# Binder design against a Burkholderiaceae DUF4760 domain-containing protein

Target sequence: MTVEAANASWLTLVASSAVVSALVNVGWNVCSKLLDRKREDEKDRKRVGHVYLDIALQLESFAKRSDAYLYDISNALWHRAAHHDEFYIKKLKSVSLSFEPEPNWTELPIPFVARLKALPGQSASTERWIRDQWDTWADIEDVYHLEEQCVAYYGIKVLDVADDIRREINAGIGDSGTLREHFTSEIETRRKRFAEDRTAITLIPELEAMFKSEYPETSKSSMAADEDVM

Starting minibinder: MKFKTKEDKELAKMVKEKLIEKGLYDEELFEDLAAILKGKRYLKKKGLLNEAYFDYKINQLKEWYPNHRELIEEIKKAVEEKFL

The two are predicted to dock like this:
């Protein structure tokens, strides 16, 4: 009877409609709030994901315009060199990174926003440096060869950010592979020329710093580099 | 190309006067030749001059202005002697 009496007493307490109703209502309210938070978190993640995707698409659109600009520069320089025809130089229109529509920056991590918003300022600083070369020693051909370097360098940086975004939000791989190849080809052409004779090419500051790190100037110990032939 | 300093302006003036003296003044030729020589002087002062590169620029200019080949070379030498 002890087990049956304890069970009956316990069942009487559990069957109390006031106690059972209170426990069911608390349990339902907690579950309902947890489901609401999950639903709100998923809505927030989706909303933020669309902000990221919009930025990635705008960056890729800028990279596409930058790629077209590189081809326009190459064509204009060829017409000038081959025919002394400056018509195409005069028609060149530069590109700049801007966001239209403006993203909701408050939805995004501060370090990411800082990295991304620094790019226009960095590019503008290099463009000012190019203008200073124009003011001192560079002719129009020199200026546009420096412009090619600037456009290719920041085109790669912009695509790196877009690719990082797509990776972060699992948006797949963008259709920017050919753009990246063209920008990389422009940089690699200059790298080879610098490696062969660093005095034969002028580089934007970003590339000069990079290539000097990769191909340091020889020192007194470089006179012993002939032993590598052995 | 800007000619800001007194020496740059004197260099440009010499190029312009020699072209006018021969009756062969052309605004684009003046601008191109003066810019090349200004740039050459600037880089020489900085110890960054690549002679072959500026020889290429001068030869390109002579190809564009074949009737000015000797004049371009004459002006180049005169400017280099005075300002470089």
């Amino acid at each position: 009877m002890t087990v049956e009496a304890a069970n009956a007493s316990w069942l009487t307490l559990v069957a109390s409609s006031a106690v059972v109703s209170a426990l069911v209502n608390v349990g339902w309210n907690v579950c309902s709030k947890l489901l609401d938070r999950k639903r709100e978190d998923e809505k927030d993640r989706k909303r933020v994901g669309h902000v990221y995707l919009d930025i990635a698409l705008q960056l890729e659109s800028f990279a596409k315009r930058s790629d077209a600009y590189l081809y326009d520069i190459s064509n204009a320089l060829w017409h000038r060199a081959a025919h002394h025809d400056e018509f195409y130089i005069k028609k060149l229109k530069s590109v700049s990174l801007s966001f239209e529509p403006e993203p909701n920056w408050t939805e995004l991590p501060i370090p990411f926003v800082a990295r991304l918003k620094a790019l226009p300022g960095q590019s503008a600083s290099t463009e000012r440096w190019i203008r200073d070369q124009w003011d001192t020693w560079a002719d129009i051909e020199d200026v546009y060869h420096l412009e090619e370097q600037c456009v290719a360098y920041y085109g790669i940086k912009v695509l790196d950010v877009a690719d990082d975004i797509r990776r972060e939000i699992n948006a797949g791989i963008g259709d920017s592979g050919t753009l990246r190849e063209h920008f990389t080809s422009e940089i690699e052409t200059r790298r080879k020329r610098f490696a062969e004779d660093r005095t034969a090419i002028t580089l934007i500051p970003e590339l000069e710093a990079m290539f000097k790190s990769e191909y340091p100037e020889t020192s007194k110990s470089s006179m012993a580099a002939d032993e590598d032939v052995m | 190309m800007k000619f800001k300093t007194k020496e740059d302006k004197e260099l440009a003036k010499m190029v312009k006067e020699k072209l006018i003296e021969k009756g062969l003044y052309d605004e684009e030729l003046f601008e191109d030749l003066a810019a090349i020589l200004k740039g050459k002087r600037y880089l020489k002062k900085k110890g960054l001059l690549n002679e072959a590169y500026f020889d290429y620029k001068i030869n390109q200019l002579k190809e564009w202005y074949p009737n000015h080949r000797e004049l371009i070379e004459e002006i180049k030498k005169a400017v280099e002697e005075k300002f470089l």

All structures and binding outcomes here are computed predictions, not measurements.

## Step 1: Y53R and W64Y

In the starting binder, Tyr53 hydrogen-bonds to the target's Asp142, while Trp64 lies against its Arg80, Ala81 and His84. With both changed, predicted binding ends up about the same, so the start remains the parent sequence. Arg53 forms a salt bridge with Asp142, and Tyr64 still covers Ala81 and His84, so each plausibly fills its predecessor's role.

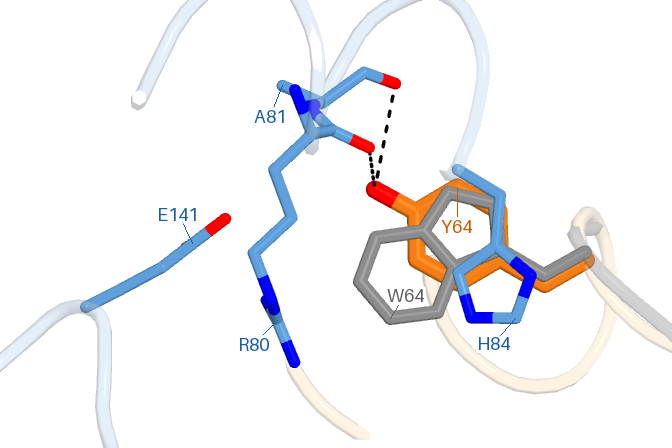
W64Y near Arg80, Ala81 and His84, with the old side chain gray, the new one orange and target residues blue. Only one of the repeated predictions is pictured each time, with dashes for its possible hydrogen bonds; the discussion ignores those that don't recur across predictions.

## Step 2: M1L, D32Y and Q60Y

The binder's Met1 rests on the target's Trp134, Trp137 and Ala138, Asp32 pairs with Arg80, and Gln60 grazes Ala81. In this variant, predicted recognition is poorer, and the changes are dropped. The binder shifts and Leu1 makes no lasting contact. Tyr60 meets Ala81, and Tyr32 hydrogen-bonds to Arg80 and Glu86, perhaps a poor trade for the salt bridge.

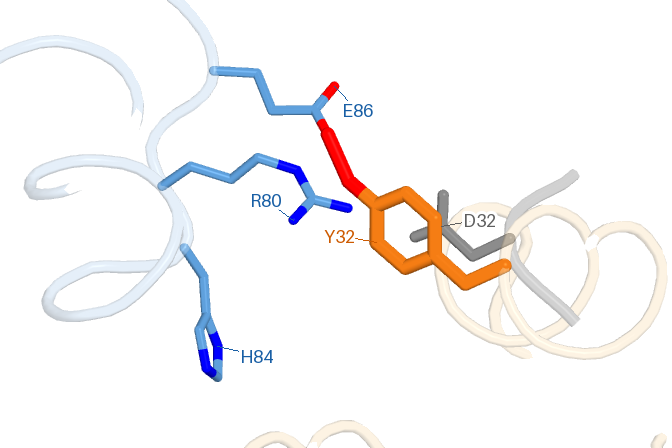
D32Y beside the target's Arg80, His84 and Glu86.

## Step 3: E28R and Q60L

The binder's Glu28 and Gln60 only brush the target's His84 and Ala81, respectively. The effect on predicted binding is positive, and this becomes the parent sequence. Arg28 hydrogen-bonds to His84 and forms a salt bridge with the target's Glu86, while Leu60 settles against Ala81. Both the complementary charge and the nonpolar contact may help.

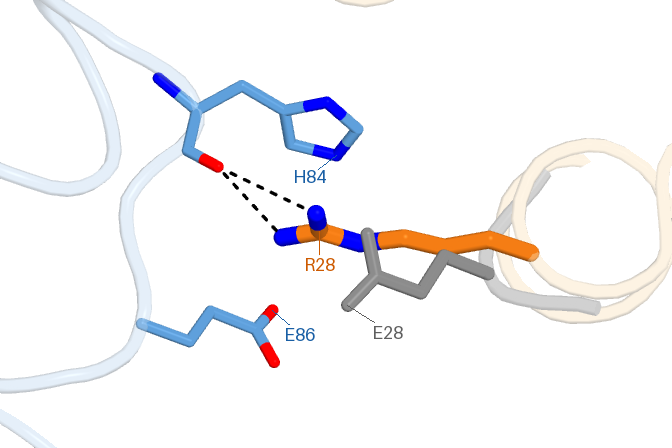
E28R with the target's His84 and Glu86.

## Step 4: N50I, Y56E and L60D

The binder's Asn50 skims the target's Asp197, Thr199 and Ala200, Tyr56 hydrogen-bonds to Glu141, and Leu60 covers Ala81. Should these changes be made, recognition is expected to deteriorate sharply, so the parent sequence stands. Ile50 touches Thr199, but Glu56 and Asp60 lose hold of the target. Extra negative charge probably suits neither acidic Glu141 nor nonpolar Ala81.

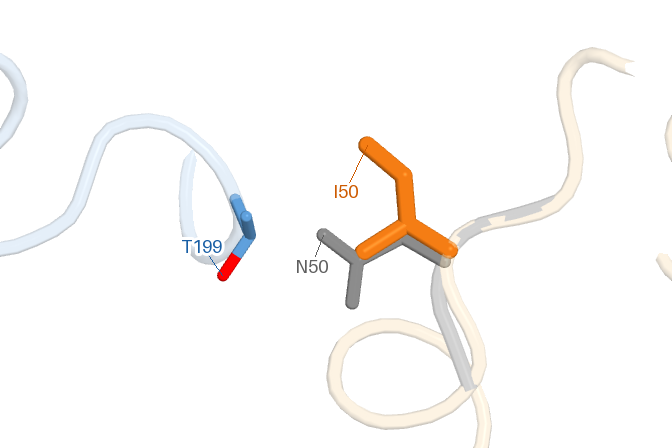
N50I near the target's Thr199, with the old binder laid onto the new pose.

## Step 5: K38T and Y53N

The binder's Lys38 hydrogen-bonds to the backbone of the target's Asp135 and Thr136, and Tyr53 engages Asp142. The pair appears highly unfavorable to predicted binding and is discarded. No reliable bound arrangement emerges. The shorter side chains may fall short of their partners, but no contacts are available to confirm this.

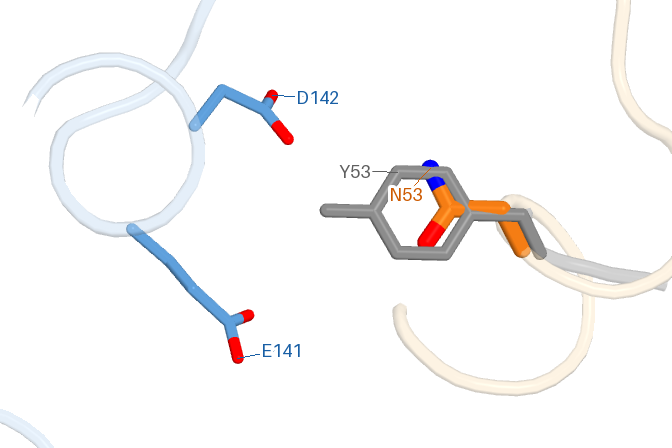
Y53N near the target's Glu141 and Asp142, with the variant laid onto the earlier pose.

## Step 6: M1G, E7K and F54Y

The binder's Met1 lies on the target's Trp137 and Ala138; Glu7 and Phe54 have no regular partners. The binder ends up with better predicted binding, and all three changes enter the parent sequence. Gly1 and Lys7 make no persistent contact, and Tyr54 just reaches Trp137, which hardly explains the gain. It may be indirect, since the binder's Lys4 regains a salt bridge with Asp135 and Trp64 returns to packing against Ala81.

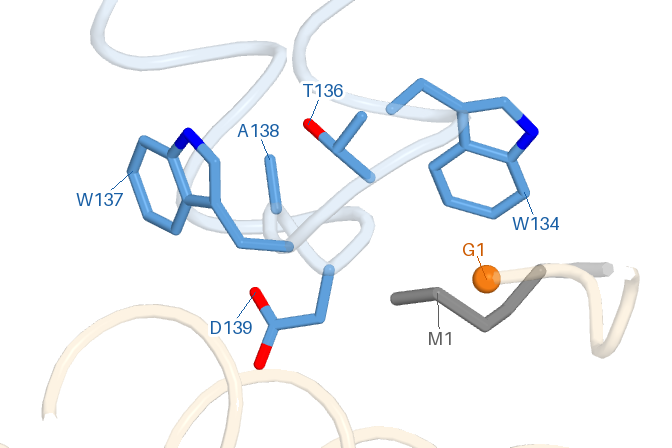
M1G beside the target's Trp134, Trp137 and Ala138.

## Step 7: K38S, K57Y and W64M

The binder's Lys38 holds the target's Asp135 backbone, Lys57 forms salt bridges with Asp139 and Asp142, and Trp64 spans Arg80, Ala81 and His84. In this variant, computed recognition is far poorer, and nothing is kept. The binder finds no dependable placement. Removing lysines that face an acidic surface is a plausible cause, though the three effects cannot be separated.

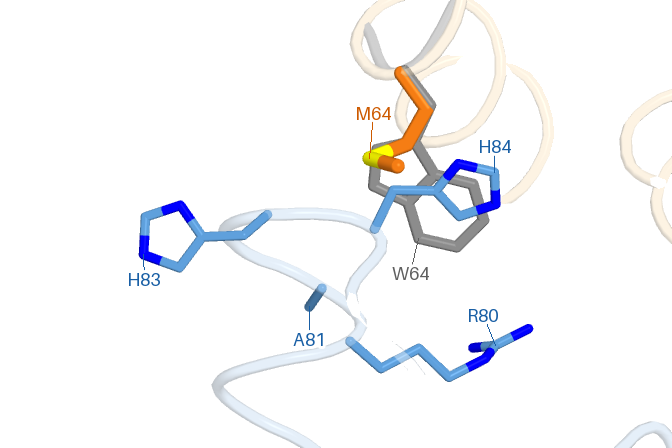
W64M near the target's Arg80, Ala81 and His84, with the variant laid onto the earlier pose.

## Step 8: R28H and W64M

The binder's Arg28 and Trp64 both touch the target's His84, with Trp64 extending to Arg80 and Ala81. The predicted effect on binding is negative, leaving the parent sequence unchanged. His28 keeps the hydrogen bond to the His84 backbone but not its side chain, and Met64 touches only Ala81. The binder shifts and Lys38 loses its contacts, suggesting that a looser grip here disturbs the wider interface.

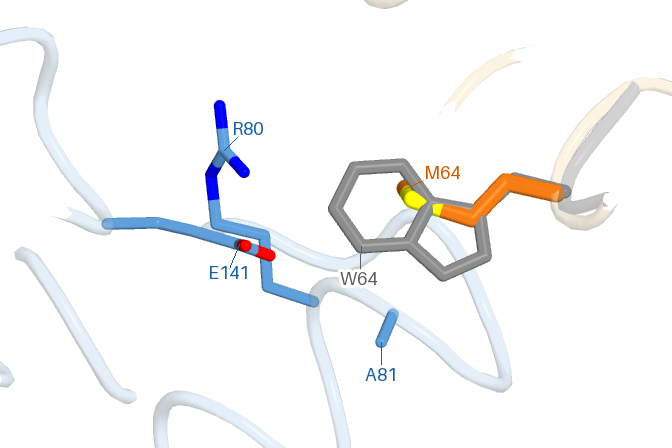
W64M near the target's Arg80, Ala81 and Glu141, with the old binder laid onto the new pose.

## Step 9: K2Y and W64R

The binder's Lys2 lightly contacts the target's Trp134 and Asp135, while Trp64 occupies the patch around Ala81. Should both change, predicted recognition continues largely unaltered, and neither is adopted. In a shifted pose, Tyr2 leans on Trp134 and Arg64 pairs with the target's Glu141. These gains may offset lost hydrogen bonds to His84 and repulsion from Arg80.

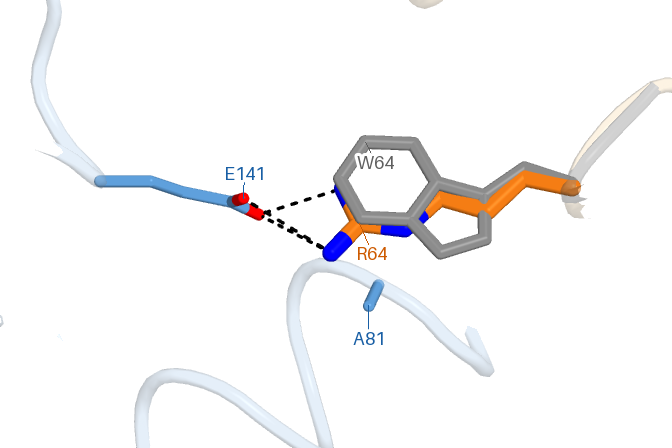
W64R near the target's Ala81 and Glu141, with the old binder laid onto the new pose.

## Step 10: K44P, L48S and K57A

Of these binder residues, only Lys57 consistently touches the target, at Asp139 and Asp142. The combination seems strongly unfavorable to predicted binding and is set aside. The binder docks differently, with none of the new residues engaged. The missing salt bridges are a likely cause, although proline could also distort the binder's second helix.

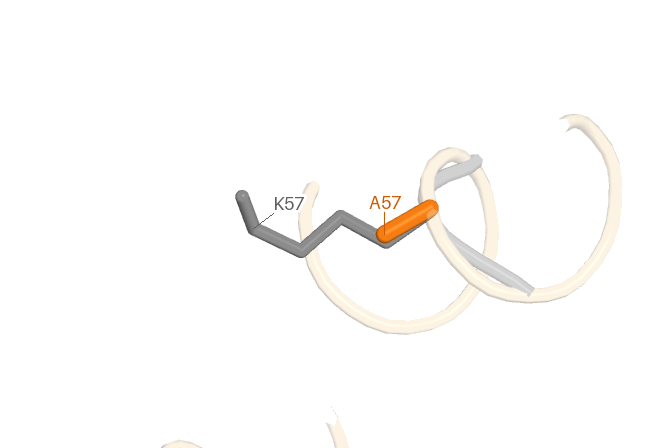
K57A with the old binder laid onto the new pose and no target residue close enough to draw.

## Step 11: K38R and Y65V

The binder's Lys38 meets the target's Asp135 backbone and Thr136, and Tyr65 rests on His84. Predicted binding ends up much worse, so the parent sequence stays. Arg38 bonds instead to the backbone of Trp134 and Ala138, Val65 loses His84, and the binder shifts, shedding hydrogen bonds to His84 and Glu141. Positive charge at 38 may not suffice, or valine may be too small at 65.

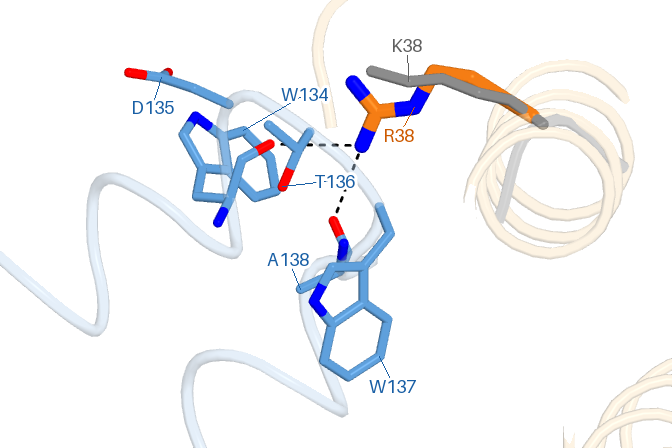
K38R along the target's Trp134 to Ala138.

## Step 12: K57L and W64R

The binder's Lys57 pairs with the target's Asp139 and Asp142, and Trp64 covers Arg80, Ala81 and His84. In this variant, predicted recognition is far poorer, and both changes are dropped. No convincing complex forms. Because W64R is tolerated alongside K2Y, suspicion falls on Leu57, which cannot balance the acidic cluster.

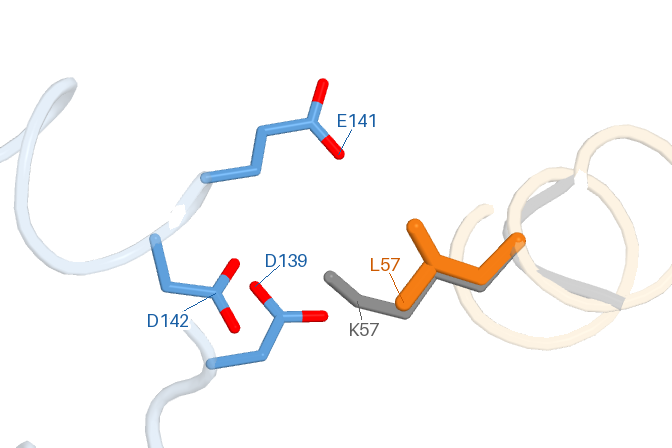
K57L near the target's Asp139, Glu141 and Asp142, with the variant laid onto the earlier pose.

## Step 13: L43F and Y53K

The binder's Leu43 sits against the target's Trp137, and Tyr53 hydrogen-bonds to Asp142. The computed effect on binding is positive, giving a new parent sequence. Phe43 keeps the Trp137 contact, Lys53 forms a salt bridge with Asp142, and the binder's Asn50 gains a hydrogen bond to Asp197. Aromatic packing and charge pairing may both contribute, though Arg53 makes a similar bridge in step 1 without net benefit.

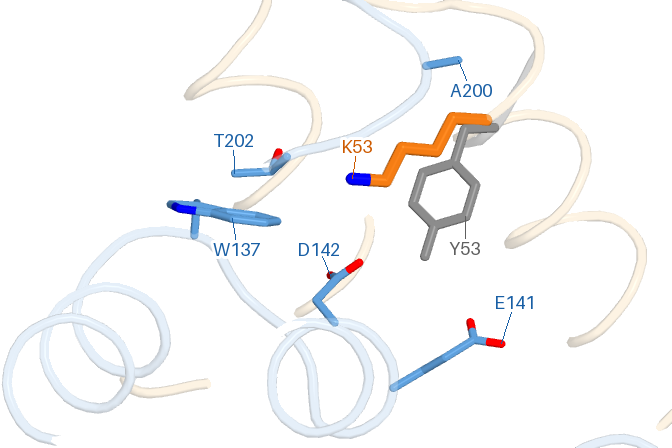
Y53K among the target's Trp137, Glu141 and Asp142.

## Step 14: K38L and N50Q

The binder's Lys38 now lies against the target's Trp137, and Asn50 hydrogen-bonds to Asp197 and Thr199. Should both change, recognition is predicted to deteriorate greatly, so neither is kept. Leu38 scarcely reaches Thr136, while Gln50 touches Ala200 without those hydrogen bonds. Asparagine's exact length may matter, as may lysine's reach and charge.

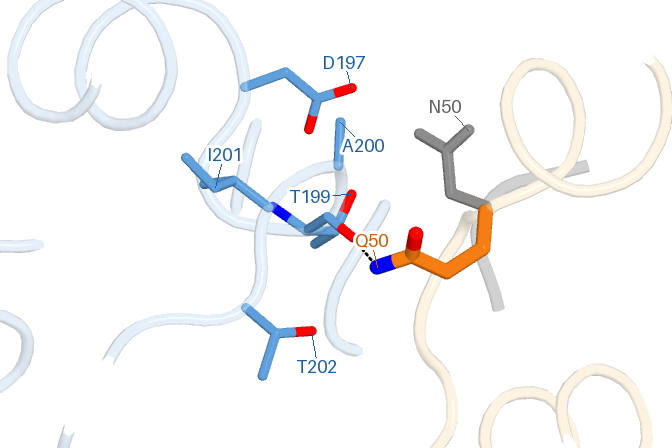
N50Q beside the target's Asp197, Thr199 and Ala200.

## Step 15: G1M and Y65F

The binder's Gly1 grazes the target's Trp134, Ala138 and Asp139, and Tyr65 rests on His84. The pair seems inconsequential for predicted binding, and the parent sequence is retained. Phe65 preserves the His84 contact, suggesting the hydroxyl is dispensable. Met1 lies against the residues glycine only grazed, a gain perhaps cancelled as the binder's Arg28 loses Glu86.

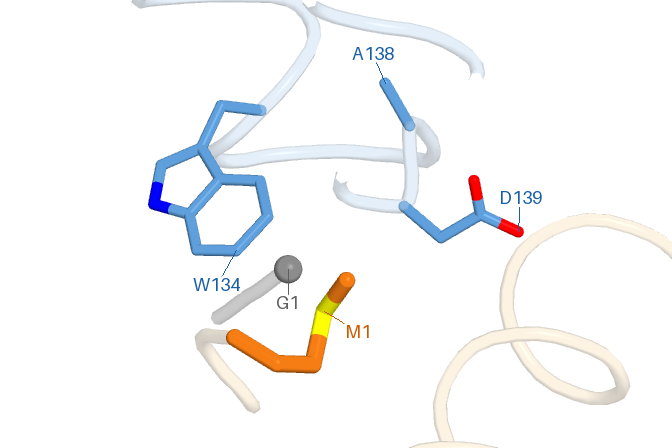
G1M near the target's Trp134, Ala138 and Asp139.

## What the target wants

The best design comes from step 13 and carries M1G, E7K, E28R, L43F, Y53K, F54Y and Q60L. Its interface is confidently modelled, and its predicted binding is far better than the start's.

Final sequence: GKFKTKKDKELAKMVKEKLIEKGLYDERLFEDLAAILKGKRYFKKKGLLNEAKYDYKINLLKEWYPNHRELIEEIKKAVEEKFL

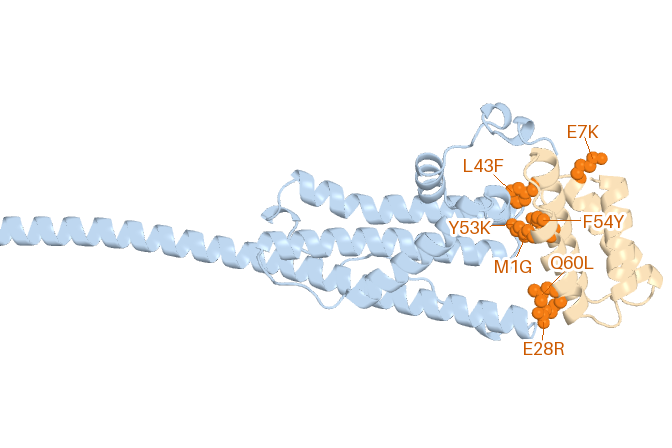
The whole final complex, with the target pale blue, the binder pale orange and side chains that differ from the start as orange spheres.

The predictions favor positive charge facing the target's acidic residues: binder Lys53 and Lys57 at the Asp139, Glu141 and Asp142 cluster, Lys2 and Lys4 at Asp135, and Arg28 at Glu86. The binder's Asp32 supplies the opposite charge for Arg80.

They also favor the binder's Lys38, Tyr42 and Phe43 around the target's Trp137, nonpolar Leu60 on Ala81, and Asn50 hydrogen-bonding to Asp197 and Thr199. Aromatic rings at binder positions 64 and 65 suit His84, although arginine at 64 can be tolerated in a shifted pose.

Avoid replacing the binder's Lys38, Lys57 or Asn50, or placing acids at 56 and 60: every such variant is predicted to bind far worse. Methionine at 64 and valine at 65 also look unpromising. Since changes always come in groups, these individual preferences remain inferences.